# Mutating a Minibinder Against Gp20

The target is Gp20.

Target sequence: MSQLWEILVPCNWNDGRPVRTRHHREWDRRVRSETGGLTVLAPGKGQWEHEGVLYRDRVIPVRIMATEEQMRRVADITIQHYEQLAVMFYLVSERAFIQDATEEQQSKFIRGFTSEPA

Starting binder sequence: QIITASRLAYFAVKDPEEAKRVAKELVEKSGNYSDISFSIKELANSDELEQLAEQFLLDLGDALGQSEDEILKALDGFYAFVDSLRAQ

Co-folded model of the target and the binder:
């Protein structure tokens, strides 16, 4: 039984330049290597107002089934990879499950799986 | 070929669905997704155009059933092109 976490990944470098997709894909690979998987959600926009100035940040929520210890390592990876002073991550669920299809269920699938990449 | 690639990048900004149709046609003629190149001077000066072209390449790769490695190879080629334009 694992917990479900969410971590916020920036869309932009600190100087405002957009992060290239290749860079996000390398982060994905590093995180998959640590945790076995991730789910990338649609980008959100953060809006924060301080002393009458509107700040806008774009972030990518990423959900990860992992232990807190693994998430602390993911946070370290994220800080280094995106050159962030801090990253936000939080528990979404105390319990998260992956339930496999049974062989009986699979035998009834209308759309088959690709057995191997072509 | 360069004119076609420039028109493709332009349509990716202005009409993404038409750009996908034209790109599929180009790949069918060339036979290689990784050989699509964008040759527009505006890429050198616009992060927004770079992001749109990047997203177009991702969408095209997905639509054509390209592997992750093929998509990353195309992205790397695209980034090298953009960077060379910006280096002057």
């Amino acid at each position: 039984m694992s917990q479900l976490w969410e971590i916020l990944v920036p869309c932009n470098w600190n100087d405002g330049r957009p992060v290239r997709t290749r860079h996000h894909r390398e982060w994905d690979r590093r995180v998959r290597s640590e945790t076995g998987g991730l789910t990338v959600l649609a980008p959100g926009k953060g809006q924060w107002e301080h002393e009458g100035v509107l700040y806008r940040d774009r972030v990518i929520p990423v959900r990860i089934m992992a232990t807190e210890e693994q998430m602390r390592r993911v946070a370290d990876i994220t800080i280094q990879h995106y050159e962030q002073l801090a990253v936000m991550f939080y528990l979404v669920s105390e319990r998260a499950f992956i339930q496999d299809a049974t062989e009986e269920q699979q035998s009834k699938f209308i759309r088959g799986f690709t057995s191997e990449p072509a | 070929q360069i004119i076609t690639a420039s028109r493709l990048a332009y349509f990716a900004v202005k009409d993404p669905e038409e750009a996908k149709r034209v790109a599929k046609e180009l790949v069918e003629k060339s036979g290689n997704y990784s050989d699509i190149s964008f040759s527009i001077k505006e890429l050198a000066n616009s992060d927004e155009l770079e992001q749109l072209a990047e997203q177009f390449l991702l969408d095209l790769g997905d639509a054509l059933g390209q592997s992750e490695d093929e998509i990353l190879k195309a992205l790397d080629g695209f980034y090298a092109f953009v960077d060379s334009l910006r280096a002057q």

Every structure and outcome here comes from computation, and no affinity has been measured.

## E54S, L58H and Y79Q

The binder's E54 hydrogen-bonds to the target's T21, L58 packs against that threonine, and Y79 lies against the target's R20 and R22 while hydrogen-bonding to the backbone of T21 and R22. Given these mutations, the mutant is expected to fall far short of the starting design in binding. No reliable pose emerges, perhaps because so much of the grip around T21 changes at once.

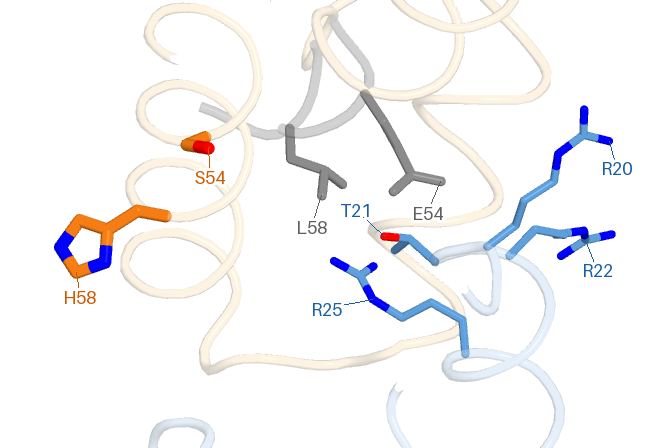
Overlay of E54S and L58H near the target's R20, T21, R22 and R25, with old side chains gray, new ones orange and target residues blue. Each close-up shows one of several predicted models, with close polar atoms joined by dashes; the text goes by what most predictions agree on, which may be fewer bonds.

## L58M, L72A and Y79F

The binder's L72 rests on the target's R22 and R25, while L58 and Y79 both contact the target's T21. If these mutations are engineered in, the target is predicted to find the binder a far looser partner. The pose becomes uncertain. Phenylalanine lacks tyrosine's hydrogen-bonding hydroxyl and alanine offers little packing surface, so either could contribute.

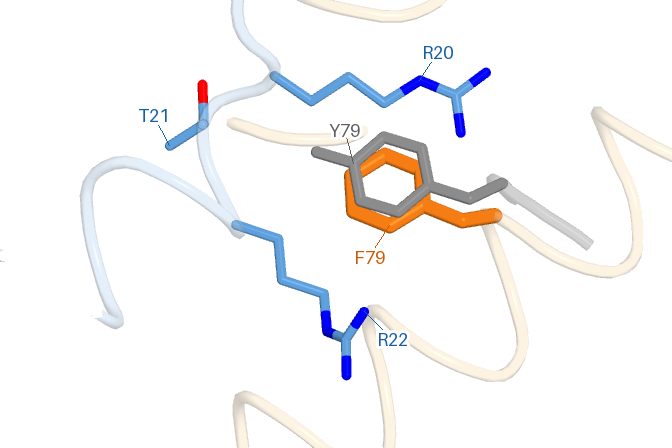
Y79F beside the target's R20, T21 and R22.

## E50K, D76E and Y79L

The binder's E50 and D76 form salt bridges with the target's R20 and R22 respectively, the arginines that Y79 lies against. Checked in silico, this looks like a major downgrade, with no dependable pose. Lysine may repel R20, though its effect cannot be separated from the other mutations.

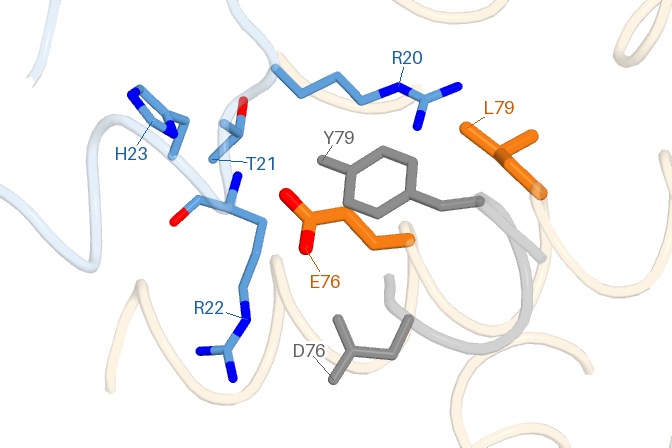
Overlay of Y79L and D76E near the target's R20, T21, R22 and H23.

## L72D

The binder's L72, in helix 5, is a hydrophobic side chain lying against the target's R22 and R25. With aspartate here, predicted binding goes up, and this mutant becomes the current lead.

D72 still packs against R22 and now forms salt bridges with the target's R22, R25 and R29. Nearby, the binder's I71 settles against R25, and its E68 gains a backbone hydrogen bond with R25 and a salt bridge with the target's R32. The likely lesson is that arginines clustered along a helix offer charge pairing that leucine leaves unused.

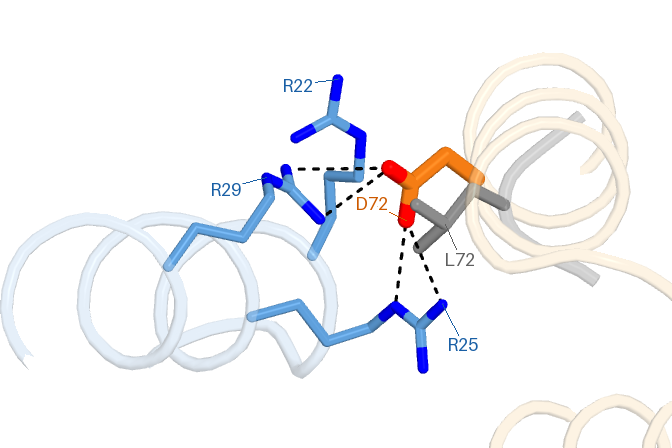
L72D among the target's R22, R25 and R29.

## D72E

The binder's D72 pairs with the target's R22, R25 and R29, and glutamate carries the same charge on a longer side chain. Given D72E, the mutant is expected to fall far short of the current lead in binding. It has no trustworthy pose, which suggests that reach matters as well as charge at this arginine cluster.

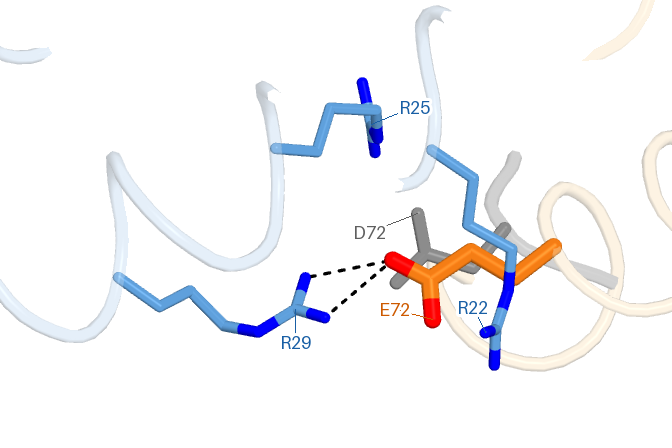
D72E with the target's R22, R25 and R29.

## E50D

The binder's E50, in helix 4, forms a salt bridge with the target's R20. If E50D is introduced, the target is predicted to find the binder a much looser partner. The complex cannot be modelled with confidence. Aspartate may be too short to reach R20, and it is also less favorable in a helix.

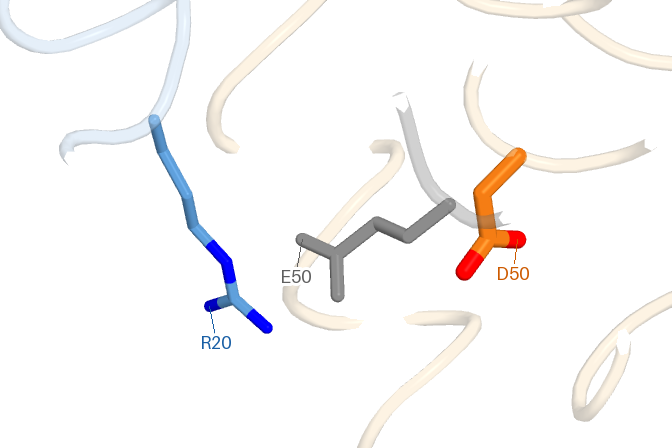
Overlay of E50D near the target's R20.

## E54Q, L58F and Y79W

In the current lead, E54 and Y79 hydrogen-bond with the target around T21, and L58 packs against the target's T21 and R25. Checked computationally, this mutant looks like a steep downgrade. No clear pose remains. The larger rings may crowd the site, and glutamine removes a negative charge, but neither effect is isolated.

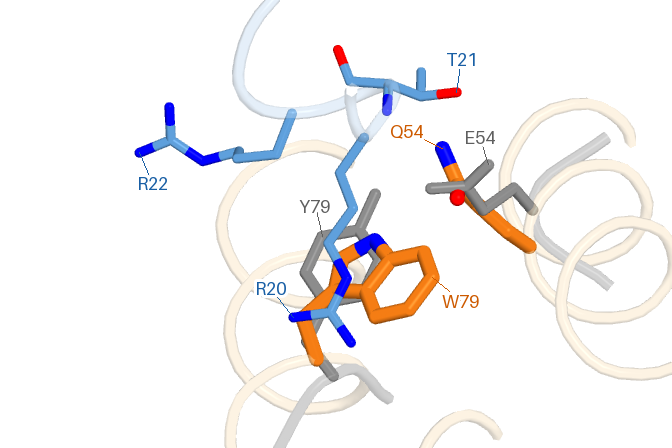
Overlay of Y79W and E54Q near the target's R20, T21 and R22.

## D47E, D72N and D83R

The binder's D47 rests on the target's P18, D72 engages the arginine cluster, and D83 pairs with the target's R20. With these mutations, predicted binding drops sharply. The pose is unresolved, plausibly because asparagine gives up salt bridges while the new arginine brings like charge toward R20.

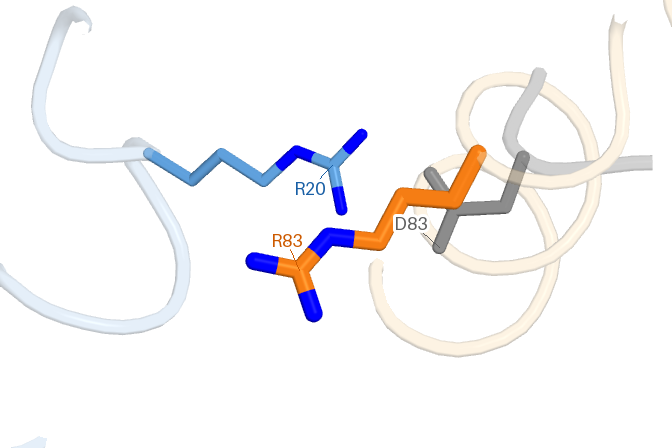
Overlay of D83R near the target's R20.

## E28N, D47K and E68A

The binder's E28, in helix 2, has no lasting target contact. Its D47 touches the target's P18, and its E68 engages the target's R25 and R32. Given these mutations, the mutant is expected to bind far more weakly than the current lead. No convincing pose is found. Each mutation removes a negative charge, which may matter against such a basic patch.

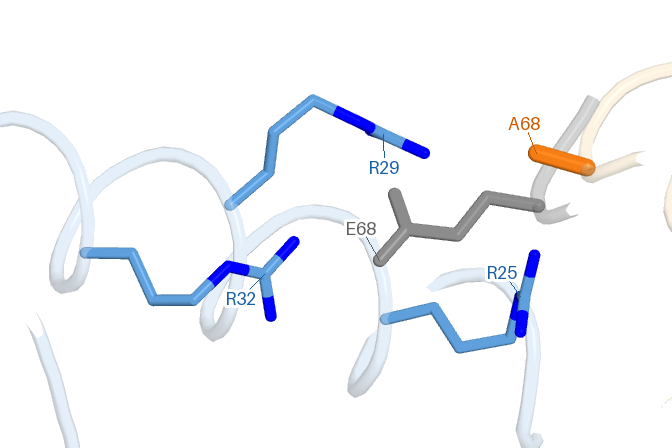
E68A with the target's R25, R29 and R32.

## D72E, V82I and D83T

The binder's D72 sits in the arginine cluster, V82 just grazes the target's R20, and D83 forms a salt bridge with R20. If all three are mutated, the target is predicted to find the binder an essentially unchanged partner, so the current lead stays.

The pose, however, is different. E72 pairs with the target's K45 and R58, T83 packs against its P43, and I82 brushes its T21. This is probably an alternative way of docking, and it does not show that glutamate fits the original cluster.

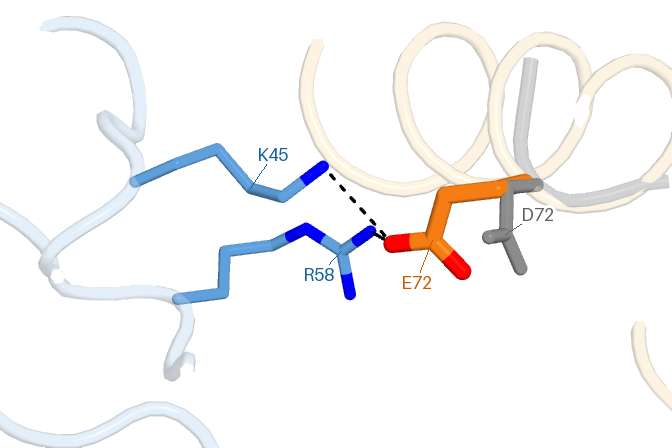
Overlay of D72E near the target's K45 and R58.

## Y79L

The binder's Y79, in helix 5, packs against the target's R20 and R22 and hydrogen-bonds to the backbone of T21 and R22. Checked in silico, Y79L alone looks like a severe downgrade, leaving no reliable pose. Leucine offers neither a flat ring nor a hydroxyl, so it probably cannot take over either job.

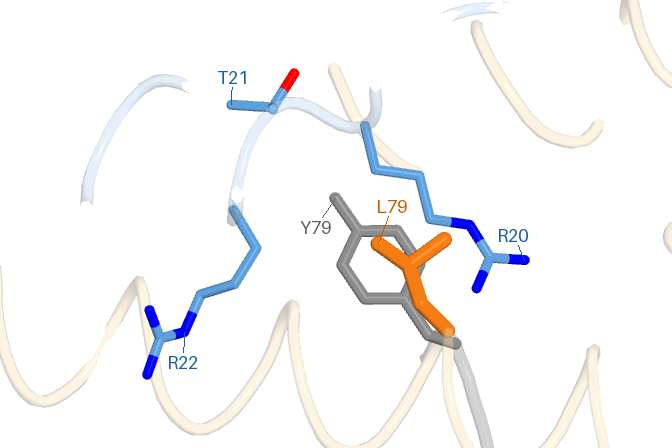
Overlay of Y79L near the target's R20, T21 and R22.

## L75Y, Y79E and R86Q

In the current lead, L75 and Y79 both lie against the target's R22, while the binder's R86 sits near the like-charged R20 of the target. For this combination, predicted binding goes far down, and the pose is uncertain. Any relief from removing R86's charge may be outweighed by losing Y79 or adding bulk at position 75.

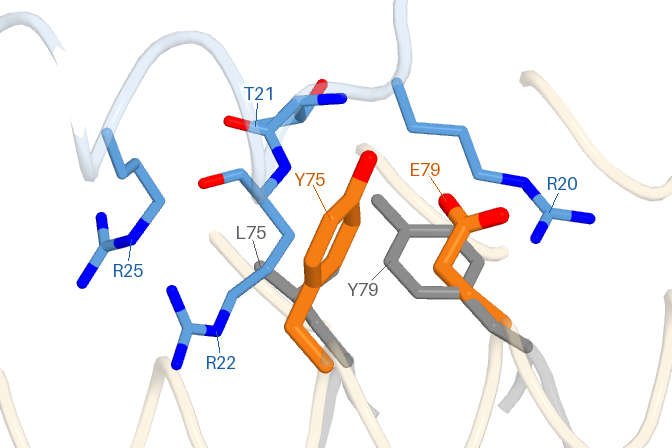
Overlay of Y79E and L75Y near the target's R20, T21, R22 and R25.

## D47S, D72N and R86H

The binder's D47 contacts the target's P18, D72 pairs with the target's R22, R25 and R29, and R86 lies close to the target's R20. Given these mutations, the mutant is expected to trail the current lead badly in binding. No firm pose emerges. Asparagine has aspartate's shape without its charge, making D72N a plausible but unproven cause.

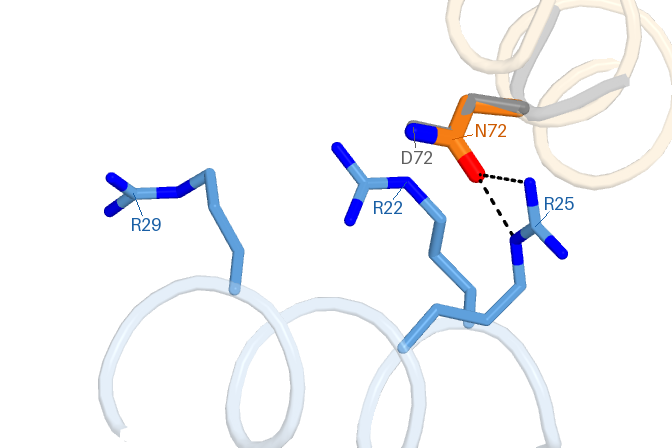
D72N with the target's R22, R25 and R29.

## E54L

The binder's E54, in helix 4, packs against the target's T21 and hydrogen-bonds to both its side chain and its backbone. If E54L is engineered in, the target is predicted to find the binder a far looser partner. The pose is no longer dependable. Leucine can pack but its side chain cannot hydrogen-bond, so the polar contacts are probably what matters.

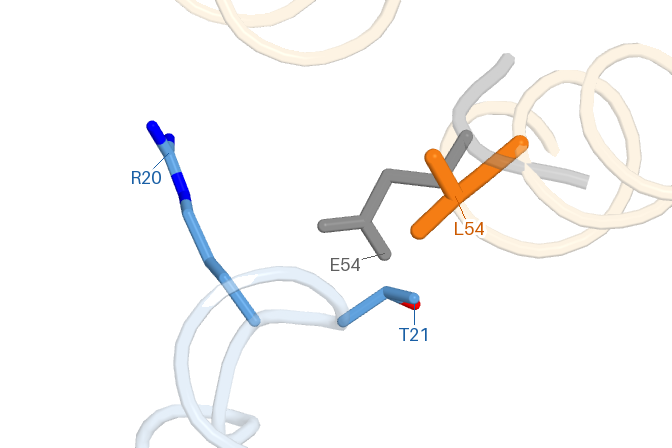
Overlay of E54L near the target's R20 and T21.

## P16E, L26F and S30N

The binder's P16 and L26 lie in helix 2 and its S30 in a loop, and none makes steady contact with the target. Checked in silico, this looks like an upgrade, and the mutant becomes the current lead, retaining D72.

The new residues make no steady target contact either, so contacts do not explain the gain. An effect on the binder's own fold is possible, but no single mutation can be credited.

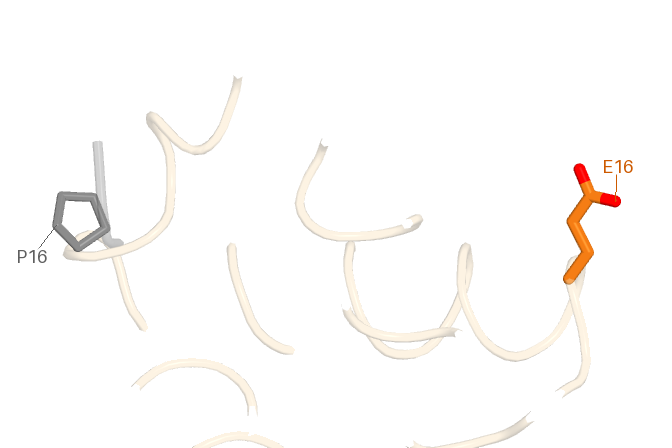
Overlay of P16E, with no target residue close enough to draw.

## I2T

The binder's I2 lies in a loop at the N-terminus, without lasting target contact. With threonine here, predicted binding falls steeply and no clear pose survives. Interface contacts offer no explanation, though isoleucine might support the binder's own packing.

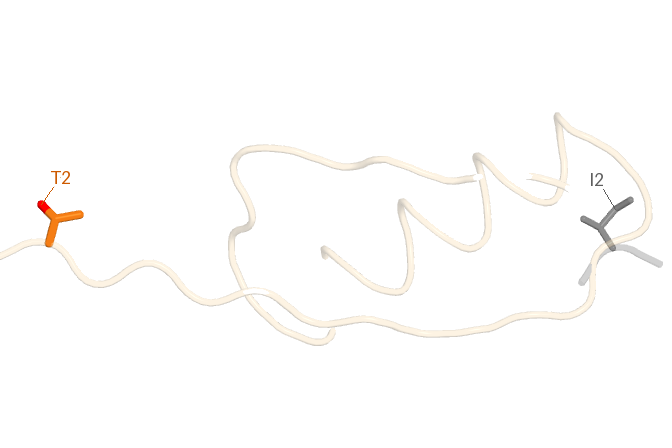
Overlay of I2T, with no target residue within drawing range.

## E54I, V82L and R86Q

The binder's E54 hydrogen-bonds to the target's T21, V82 grazes the target's R20, and R86 holds a positive charge near R20. Given these mutations, the mutant is expected to fall well short of the current lead in binding. Its pose is unresolved. As with E54L, the loss of hydrogen bonds to T21 is a likely contributor.

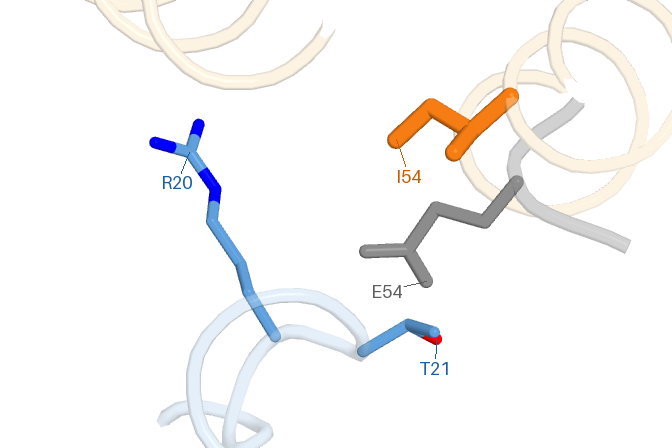
Overlay of E54I near the target's R20 and T21.

## Y79E

The binder's Y79 lies against the target's R20 and R22 and hydrogen-bonds to the backbone of T21 and R22. If Y79E is introduced alone, the target is predicted to find the binder a much looser partner.

A pose is still obtained. E79 packs against R20 but loses the backbone hydrogen bonds and the contact with R22. The binder's E50 gains packing with R20 and its E68 a salt bridge with the target's R29, apparently without making up the loss. Even between arginines, an acid seems a poor substitute for tyrosine.

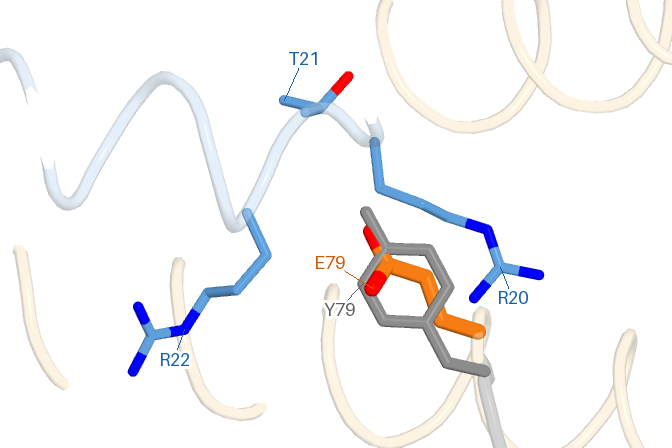
Y79E beside the target's R20, T21 and R22.

## E50D, E54P and L75K

The binder's E50 pairs with the target's R20, E54 hydrogen-bonds to the target's T21, and L75 now only brushes the target's T21, R22 and R25. Checked computationally, this looks like a large downgrade, with no credible pose. E50D already fared poorly alone, proline may disrupt helix 4, and lysine brings positive charge toward the arginines.

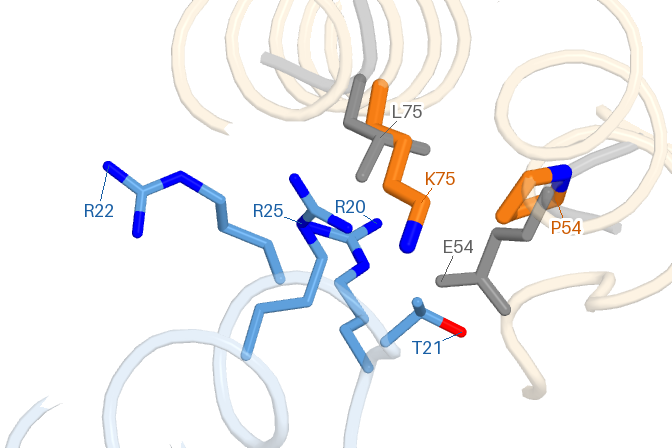
Overlay of E54P and L75K near the target's R20, T21, R22 and R25.

## The resulting design

The best design carries L72D together with P16E, L26F and S30N. It is predicted to bind far better than the starting design, with a confidently modelled interface.

Final binder sequence: QIITASRLAYFAVKDEEEAKRVAKEFVEKNGNYSDISFSIKELANSDELEQLAEQFLLDLGDALGQSEDEIDKALDGFYAFVDSLRAQ

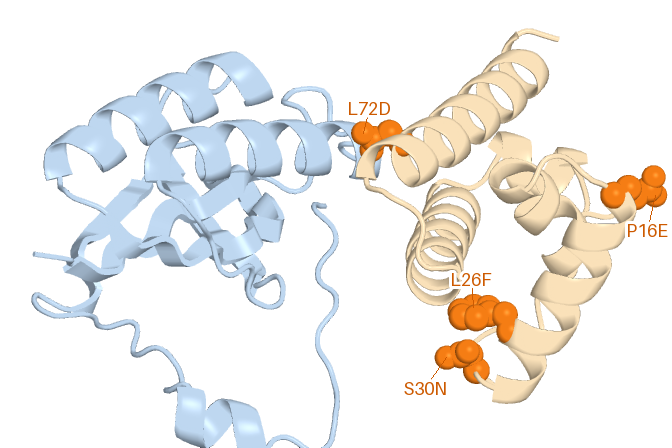
The whole final complex, with the target pale blue, the binder pale orange and side chains that differ from the start as orange spheres.

## What Gp20 wants from a binder

The predictions favor acidic side chains of suitable length facing the target's arginines. On the binder, that means aspartate at 72 for R22, R25 and R29, and glutamate at 50 for R20. The binder's E68, D76 and D83 also pair with the target's R32, R22 and R20 respectively, though none was mutated alone.

Around the target's T21, the predictions favor hydrogen bonds combined with packing, supplied by glutamate at binder position 54 and tyrosine at 79. The binder's L58 and I71 add nonpolar contact with the target's R25, and its D47 rests on the target's P18.

The models argue against replacing the binder's Y79, making position 54 hydrophobic, shortening E50 or lengthening D72. Combinations that neutralize or reverse interface acids also fare poorly. Even binder positions away from the interface can shift predicted binding in either direction, so they should not be treated as free to change.